# Editing a minibinder against a bacterial dehydrogenase

The starting design was a 64-residue, three-helix minibinder set against a bacterial dehydrogenase.

Target: MMGSDKTVYVVLGGTSGIGAELAKQLESEHTIVHVASRQTGLDISDEKSVYHYFETIGAFDHLIVTAGSYAPAGKVVDVEVTQAKYAFDTKFWGAVLAAKHGARYLKQGGSITLTSGMLSRKVVANTYVKAAINAAIEATTKVLAKELAPIRVNAISPGLTKTEAYKGMNADDRDAMYQRTQSHLPVGKVGEASDIAMAYLFAIQNSYMTGTVIDVDGGALLG

Starting binder: SFSMLAVIEERGLPPDAADEVFFTVFEEFFADDFDYDPDDDEDRRRFQENLRRLLEANLRRLRR

The binder's second helix laid a row of phenylalanines across target Met118, Leu160, Tyr166 and Met177. An acidic loop followed, reaching target Lys91, and the third helix ran along target Tyr70 to Ala73. Every structure and outcome here came from prediction, and binding was never measured.

Each mutant was built on the working design, the best so far, and compared with it. Edited positions always belong to the binder.

## 1. F30Q+D32N+P38L

Phe30 lay against target Met118 and Leu160, Asp32 paired with target Lys91, and Pro38 touched target Lys167. The mutant was predicted to be harmless, and the working design stood. Gln30 hydrogen-bonded to target Thr181, while Asn32 and Leu38 met target Thr127 and Ala165. Neither the ring nor the salt bridge seemed indispensable.

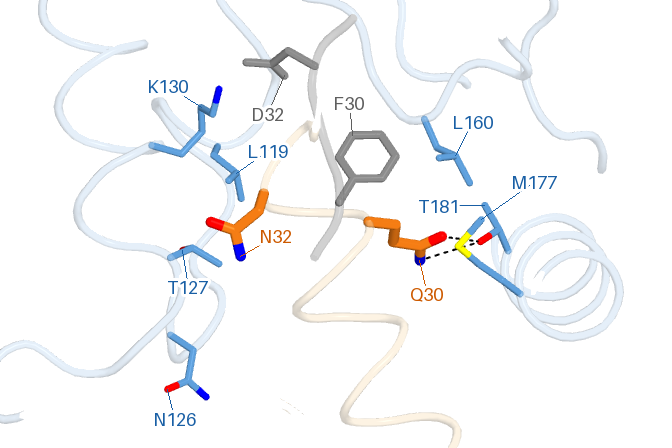
F30Q+D32N near target Thr127, Leu160 and Thr181, with old side chains gray, new ones orange and target residues blue. These views use one predicted model apiece and draw its polar contacts as dashes; only those that persist from model to model count as bonds in the text.

## 2. F30M+D33S+Y36E

Phe30 covered target Met118 and Leu160, Asp33 had no stable partner, and Tyr36 touched target Tyr70 and Ala165. The computed effect was neutral. Met30 kept the hydrophobic contacts, and Glu36 formed a salt bridge with target Arg38, perhaps offsetting the lost tyrosine.

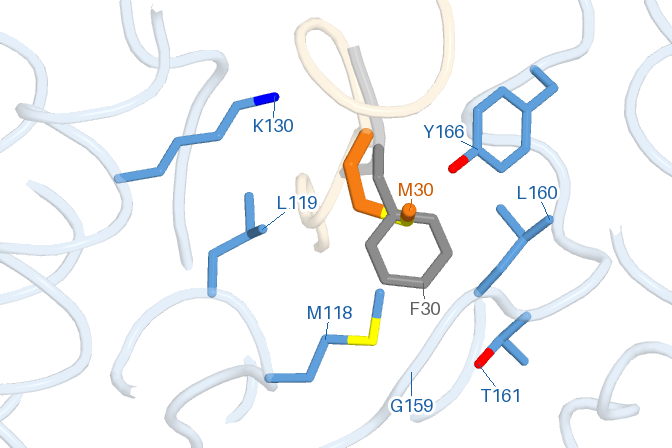
F30M beside target Met118, Lys130 and Leu160.

## 3. D32R+D33S+F34Y

Asp32 engaged target Lys91 and Asn134, Asp33 was free, and Phe34 rested on target Gly68. This was a predicted loss, with no reliable placement of the binder. Arginine near a target lysine may have been repelled, though the other edits could have contributed.

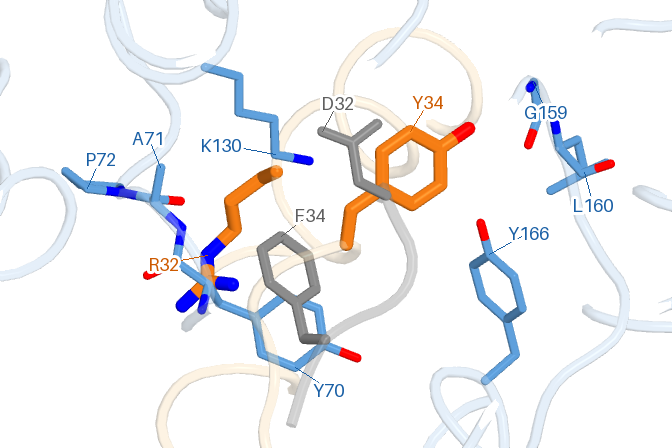
D32R+F34Y overlaid on the working design's pose, near target Tyr70, Lys130 and Tyr166.

## 4. L5E+F26Y+F47Y

Leu5 touched target Asp172 and Asp173, Phe26 target Leu160 and Met177, and Phe47 a target patch including Tyr166 and Met169. The combination was computed to be unfavorable, and its pose was uncertain. It plausibly suffered from placing an acid beside acids and hydroxyls against largely nonpolar surfaces.

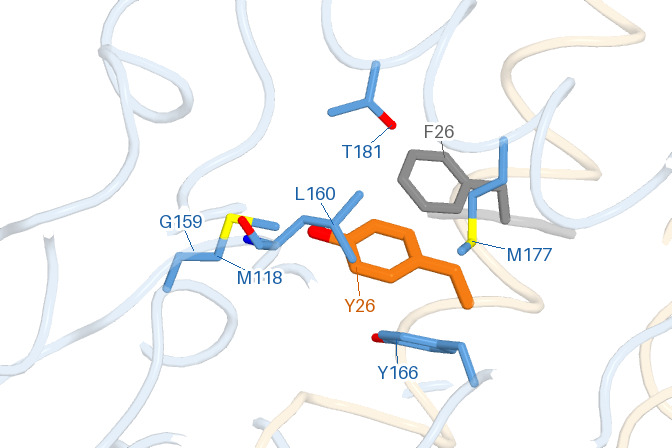
F26Y beside target Leu160 and Met177.

## 5. F26L+E28D+D32E

Phe26 sat on target Leu160 and Met177, Glu28 hydrogen-bonded to target Asn126, and Asp32 paired with target Lys91. These edits were predicted to be harmful. No dependable pose emerged, but with every charge preserved, altered shape or reach was the likelier cause.

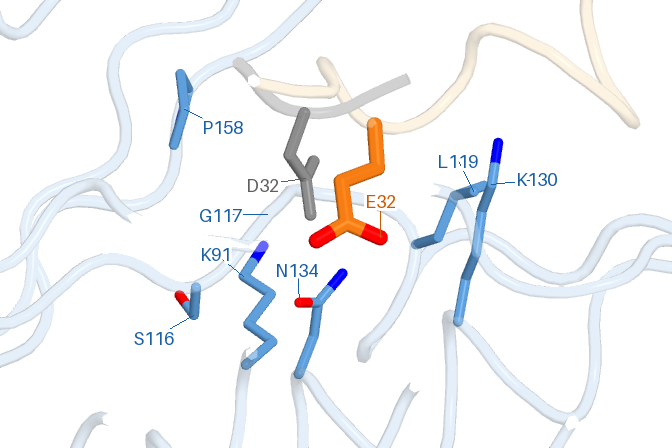
D32E overlaid on the working design's pose, near target Lys91, Lys130 and Asn134.

## 6. M4P+L5E+F26V

The backbones of Met4 and Leu5 hydrogen-bonded to target Asp173, while Phe26 covered target Leu160 and Met177. The predicted loss was large, and the binder's position was unresolved. Each edit was suspect: proline lacks a backbone NH, glutamate could repel the aspartate, and valine fills less space than phenylalanine.

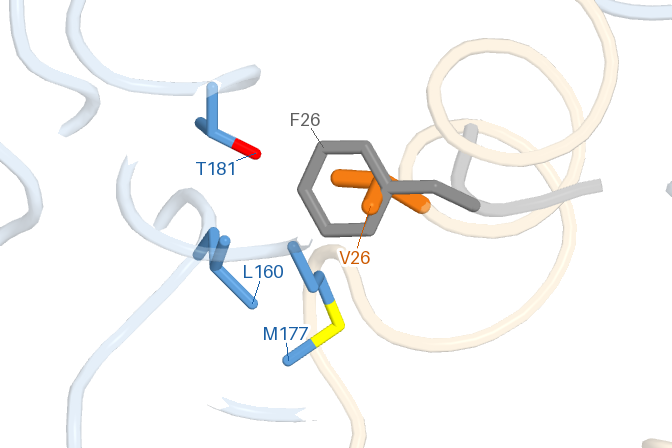
F26V beside target Leu160, Met177 and Thr181.

## 7. F26Y+D35P+D43N

Phe26 contacted target Leu160 and Met177, Asp35 touched target Ala67, and Asp43 paired with target Arg38. The mutant was computed to be unfavorable and gave no trustworthy contacts. Phe26 had again been replaced in a losing mutant, although a stiffened loop or missing charge could also have mattered.

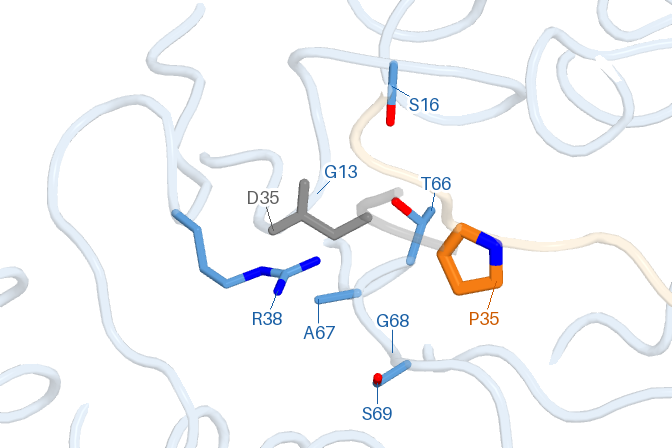
D35P overlaid on the working design's pose, near target Arg38 and Ala67.

## 8. S3D+M4P+R46D

Ser3 and the Met4 backbone hydrogen-bonded to target Asp173, and Arg46 leaned on target Tyr86. The result was a predicted loss without a settled pose. Swapping hydrogen-bond donors for an acid and a proline probably suited that aspartate poorly, but the charge reversal at 46 was not tested separately.

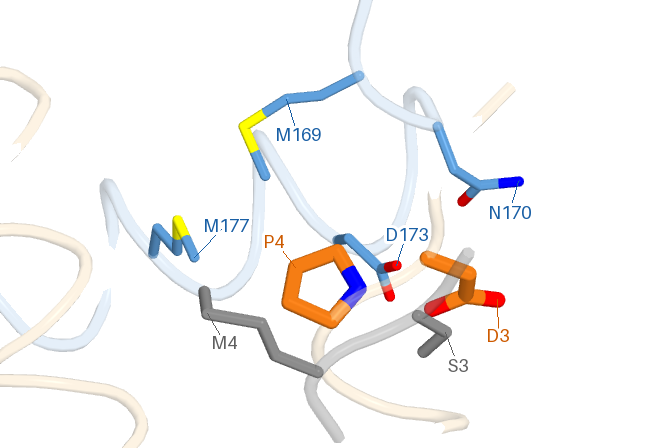
S3D+M4P near target Asn170 and Asp173.

## 9. F2A+F30Y+D35H

Phe2 only grazed target Asn170 and Asp173, Phe30 lay on target Met118 and Leu160, and Asp35 met target Ala67. The set was predicted to be harmful. With the pose in doubt, a hydroxyl crowding the hydrophobic patch was only one possible explanation.

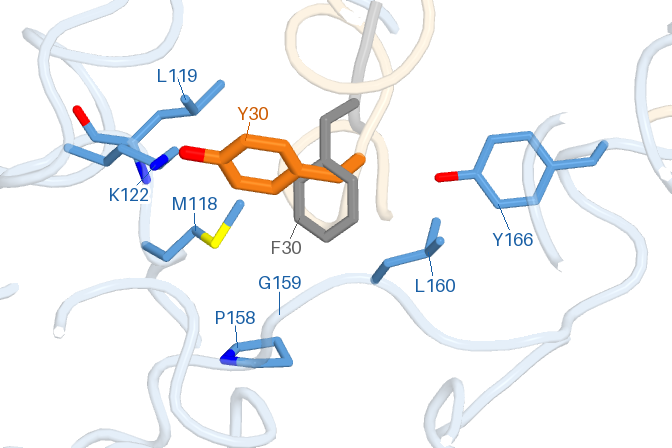
F30Y overlaid on the working design's pose, near target Met118 and Leu160.

## 10. F30M+D33P+R53Q

Phe30 touched target Met118 and Leu160, Asp33 lacked a regular partner, and Arg53 hydrogen-bonded to the backbone of target Ala73. The mutant was predicted to be harmless. Met30 made only glancing contact, Pro33 and Gln53 held nothing consistently, and binder Asp32 lost its salt bridge, suggesting that these interactions contributed little.

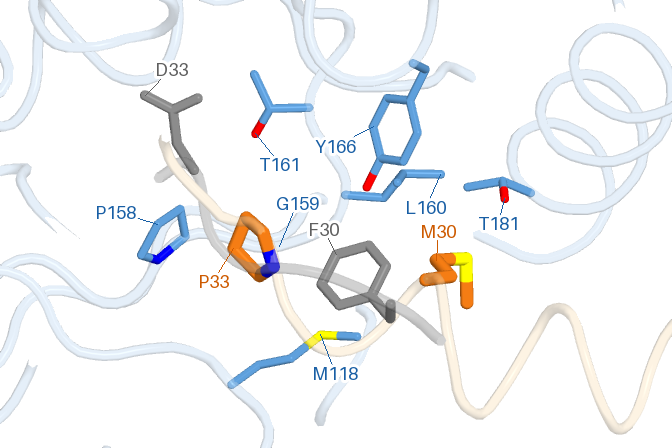
F30M+D33P near target Met118, Gly159 and Leu160.

## 11. E27A+D35E+L54V

Glu27 skimmed the target around Val124, Asp35 touched target Ala67, and Leu54 lay on target Ala73 and Asn126. The prediction was essentially unchanged, so the starting sequence remained the working design. Ala27 settled on target Val124, Glu35 paired with target Arg38, and Val54 kept only target Ala73. Gains and losses may have cancelled.

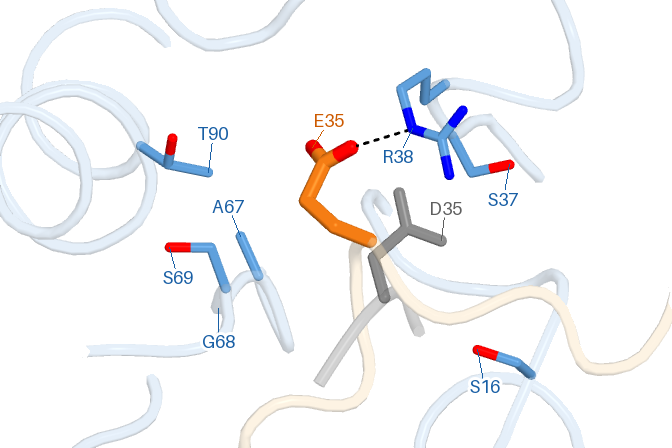
D35E beside target Arg38 and Ala67.

## 12. F22Y+F23Y+F30A

Phe22 lay over target Asp173, Ala176 and Met177, Phe23 against target Arg180, and Phe30 on target Met118 and Leu160. The predicted gain was large, and this mutant became the working design.

Tyr22 hydrogen-bonded to target Asp173, Tyr23 stayed on the arginine, and Ala30 fitted against target Leu160 and Met177. The binder shifted, bringing Phe26 onto target Ala176 and Phe29 onto target Met169, while Leu5 lost its backbone hydrogen bond. Less bulk at 30 may have let the helix reseat with the new hydroxyl securing it, but no edit was isolated.

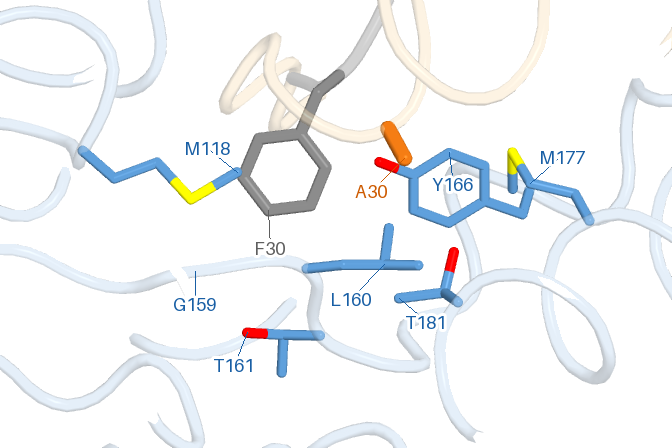
F30A among target Met118, Leu160 and Met177.

## 13. L5F+A30E+R46N

Leu5 now only brushed target Asp173, Ala30 sat on target Leu160 and Met177, and Arg46 touched target Tyr70. The mutant was computed to be strongly unfavorable. Phe5 and Asn46 kept those partners, but the pose moved and Glu30 lay against target Leu119 and Lys130. The hydrophobic patch probably accepted a charge less readily than it had neutral glutamine.

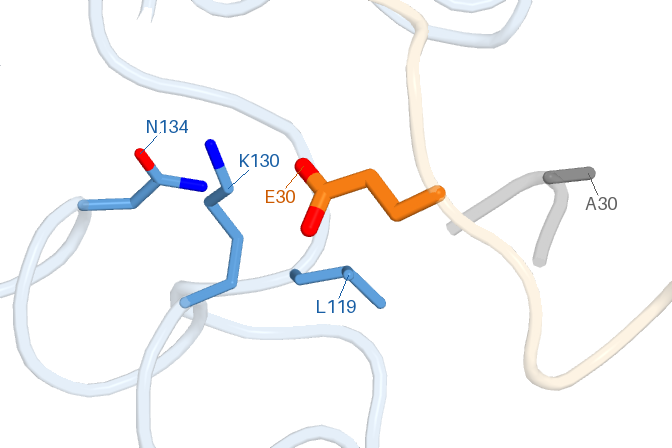
A30E near target Leu119, Lys130 and Asn134, with the working design overlaid on the mutant's pose.

## 14. E27D+E28Q+D33P

Glu27 scarcely reached target Val124, Glu28 hydrogen-bonded to target Asn126, and Asp33 now paired with target Lys91 and Lys130. The edits were predicted to be helpful and were carried forward.

Asp27 formed a salt bridge with target Arg180, Gln28 kept the hydrogen bond, and Pro33 rested on target Gly159 and Leu160. The backbone of binder Phe34 also gained a hydrogen bond to target Tyr166. Proline may have shaped the loop, though its presence in neutral mutant 10 suggested that any benefit depended on context.

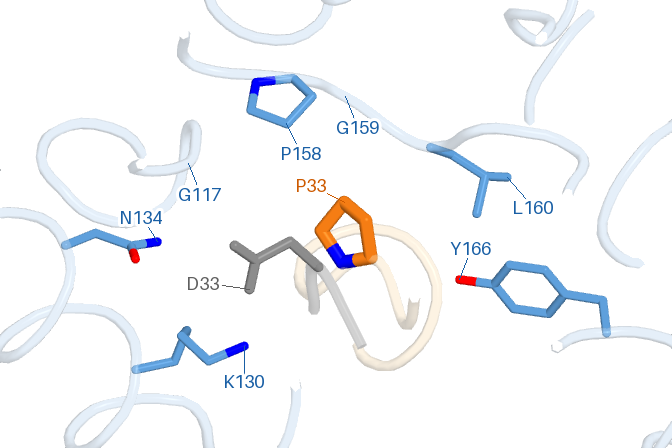
D33P near target Lys130, Gly159 and Leu160.

## 15. Y36R+D40E+E49P

Tyr36 hydrogen-bonded to the backbone of target Ala165, Asp40 paired with target Arg38, and Glu49 lightly touched target Tyr70 and Gln83. A large predicted loss followed, with no credible pose. Proline could have disrupted the third helix, and Arg36 could have been repelled by target Arg38, which glutamate at that position had once engaged.

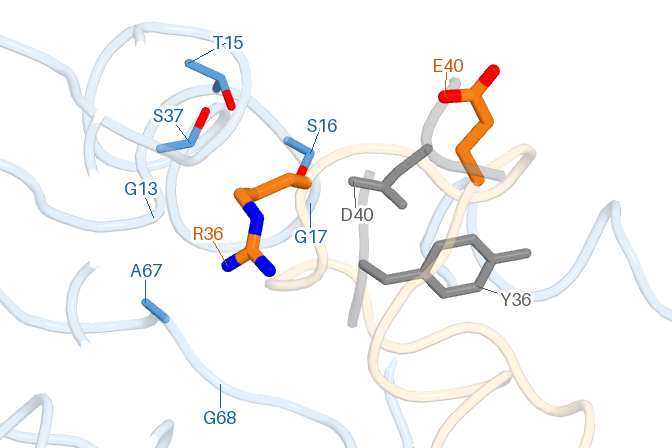
Y36R+D40E overlaid on the working design's pose, near target Ser16, Ser37 and Ala67.

## 16. Y22F+A30F+A31P

Tyr22 hydrogen-bonded to target Asp173, Ala30 contacted target Leu160 and Met177, and Ala31 touched target Val124. The mutant was predicted to be very harmful. Phe22 lost the hydrogen bond, Phe30 returned to target Met118, and Pro31 met target Tyr70 and Tyr166 in a shifted pose. This fitted the reading of mutant 12, although a proline in the helix confounded the two reversions.

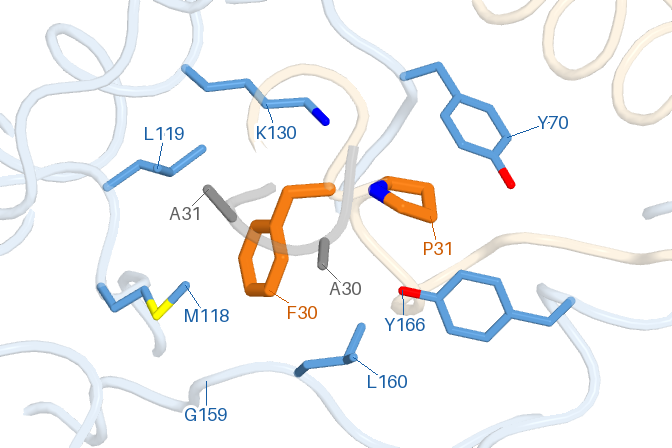
A30F+A31P near target Tyr70, Met118, Leu160 and Tyr166.

## The final design and what the target favored

Mutant 14 was the best overall. It carried F22Y+F23Y+E27D+E28Q+F30A+D33P and showed a large predicted gain over the start, with a confidently modelled interface.

Final binder: SFSMLAVIEERGLPPDAADEVYYTVFDQFAADPFDYDPDDDEDRRRFQENLRRLLEANLRRLRR

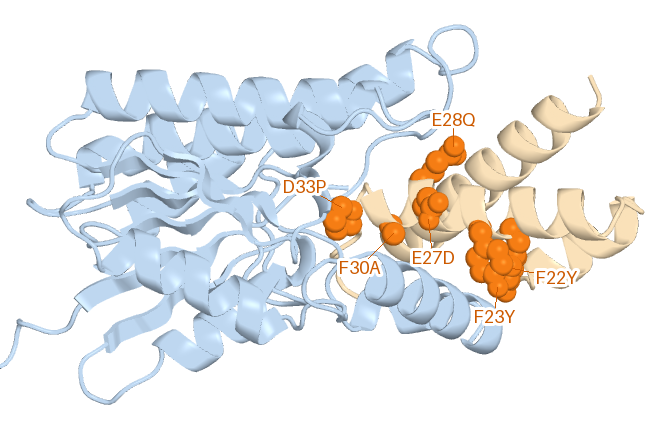
The final complex, with the target pale blue, the binder pale orange and side chains differing from the start as orange spheres.

Because edits always came in groups, preferences at single positions remained inferences. The predictions favored a second helix with phenylalanines at 26 and 29 over target Tyr166, Met169 and Met177, and a small nonpolar residue at 30 against target Leu160. Around that core they favored Tyr22 bonding to target Asp173, Tyr23 and Asp27 at target Arg180, a hydrogen-bonding residue at 28, and proline at 33. Binder acids at 32, 40 and 43 met target Lys130 and Arg38, while binder Phe47 and Asn50 seated the third helix.

The predictions disfavored combinations that replaced Phe26, put glutamate or tyrosine at 30, or restored the phenylalanines at 22 and 30. They also went against prolines at helical positions 4, 31 and 49, acids near target Asp173, and arginines in the loop facing the target's basic residues.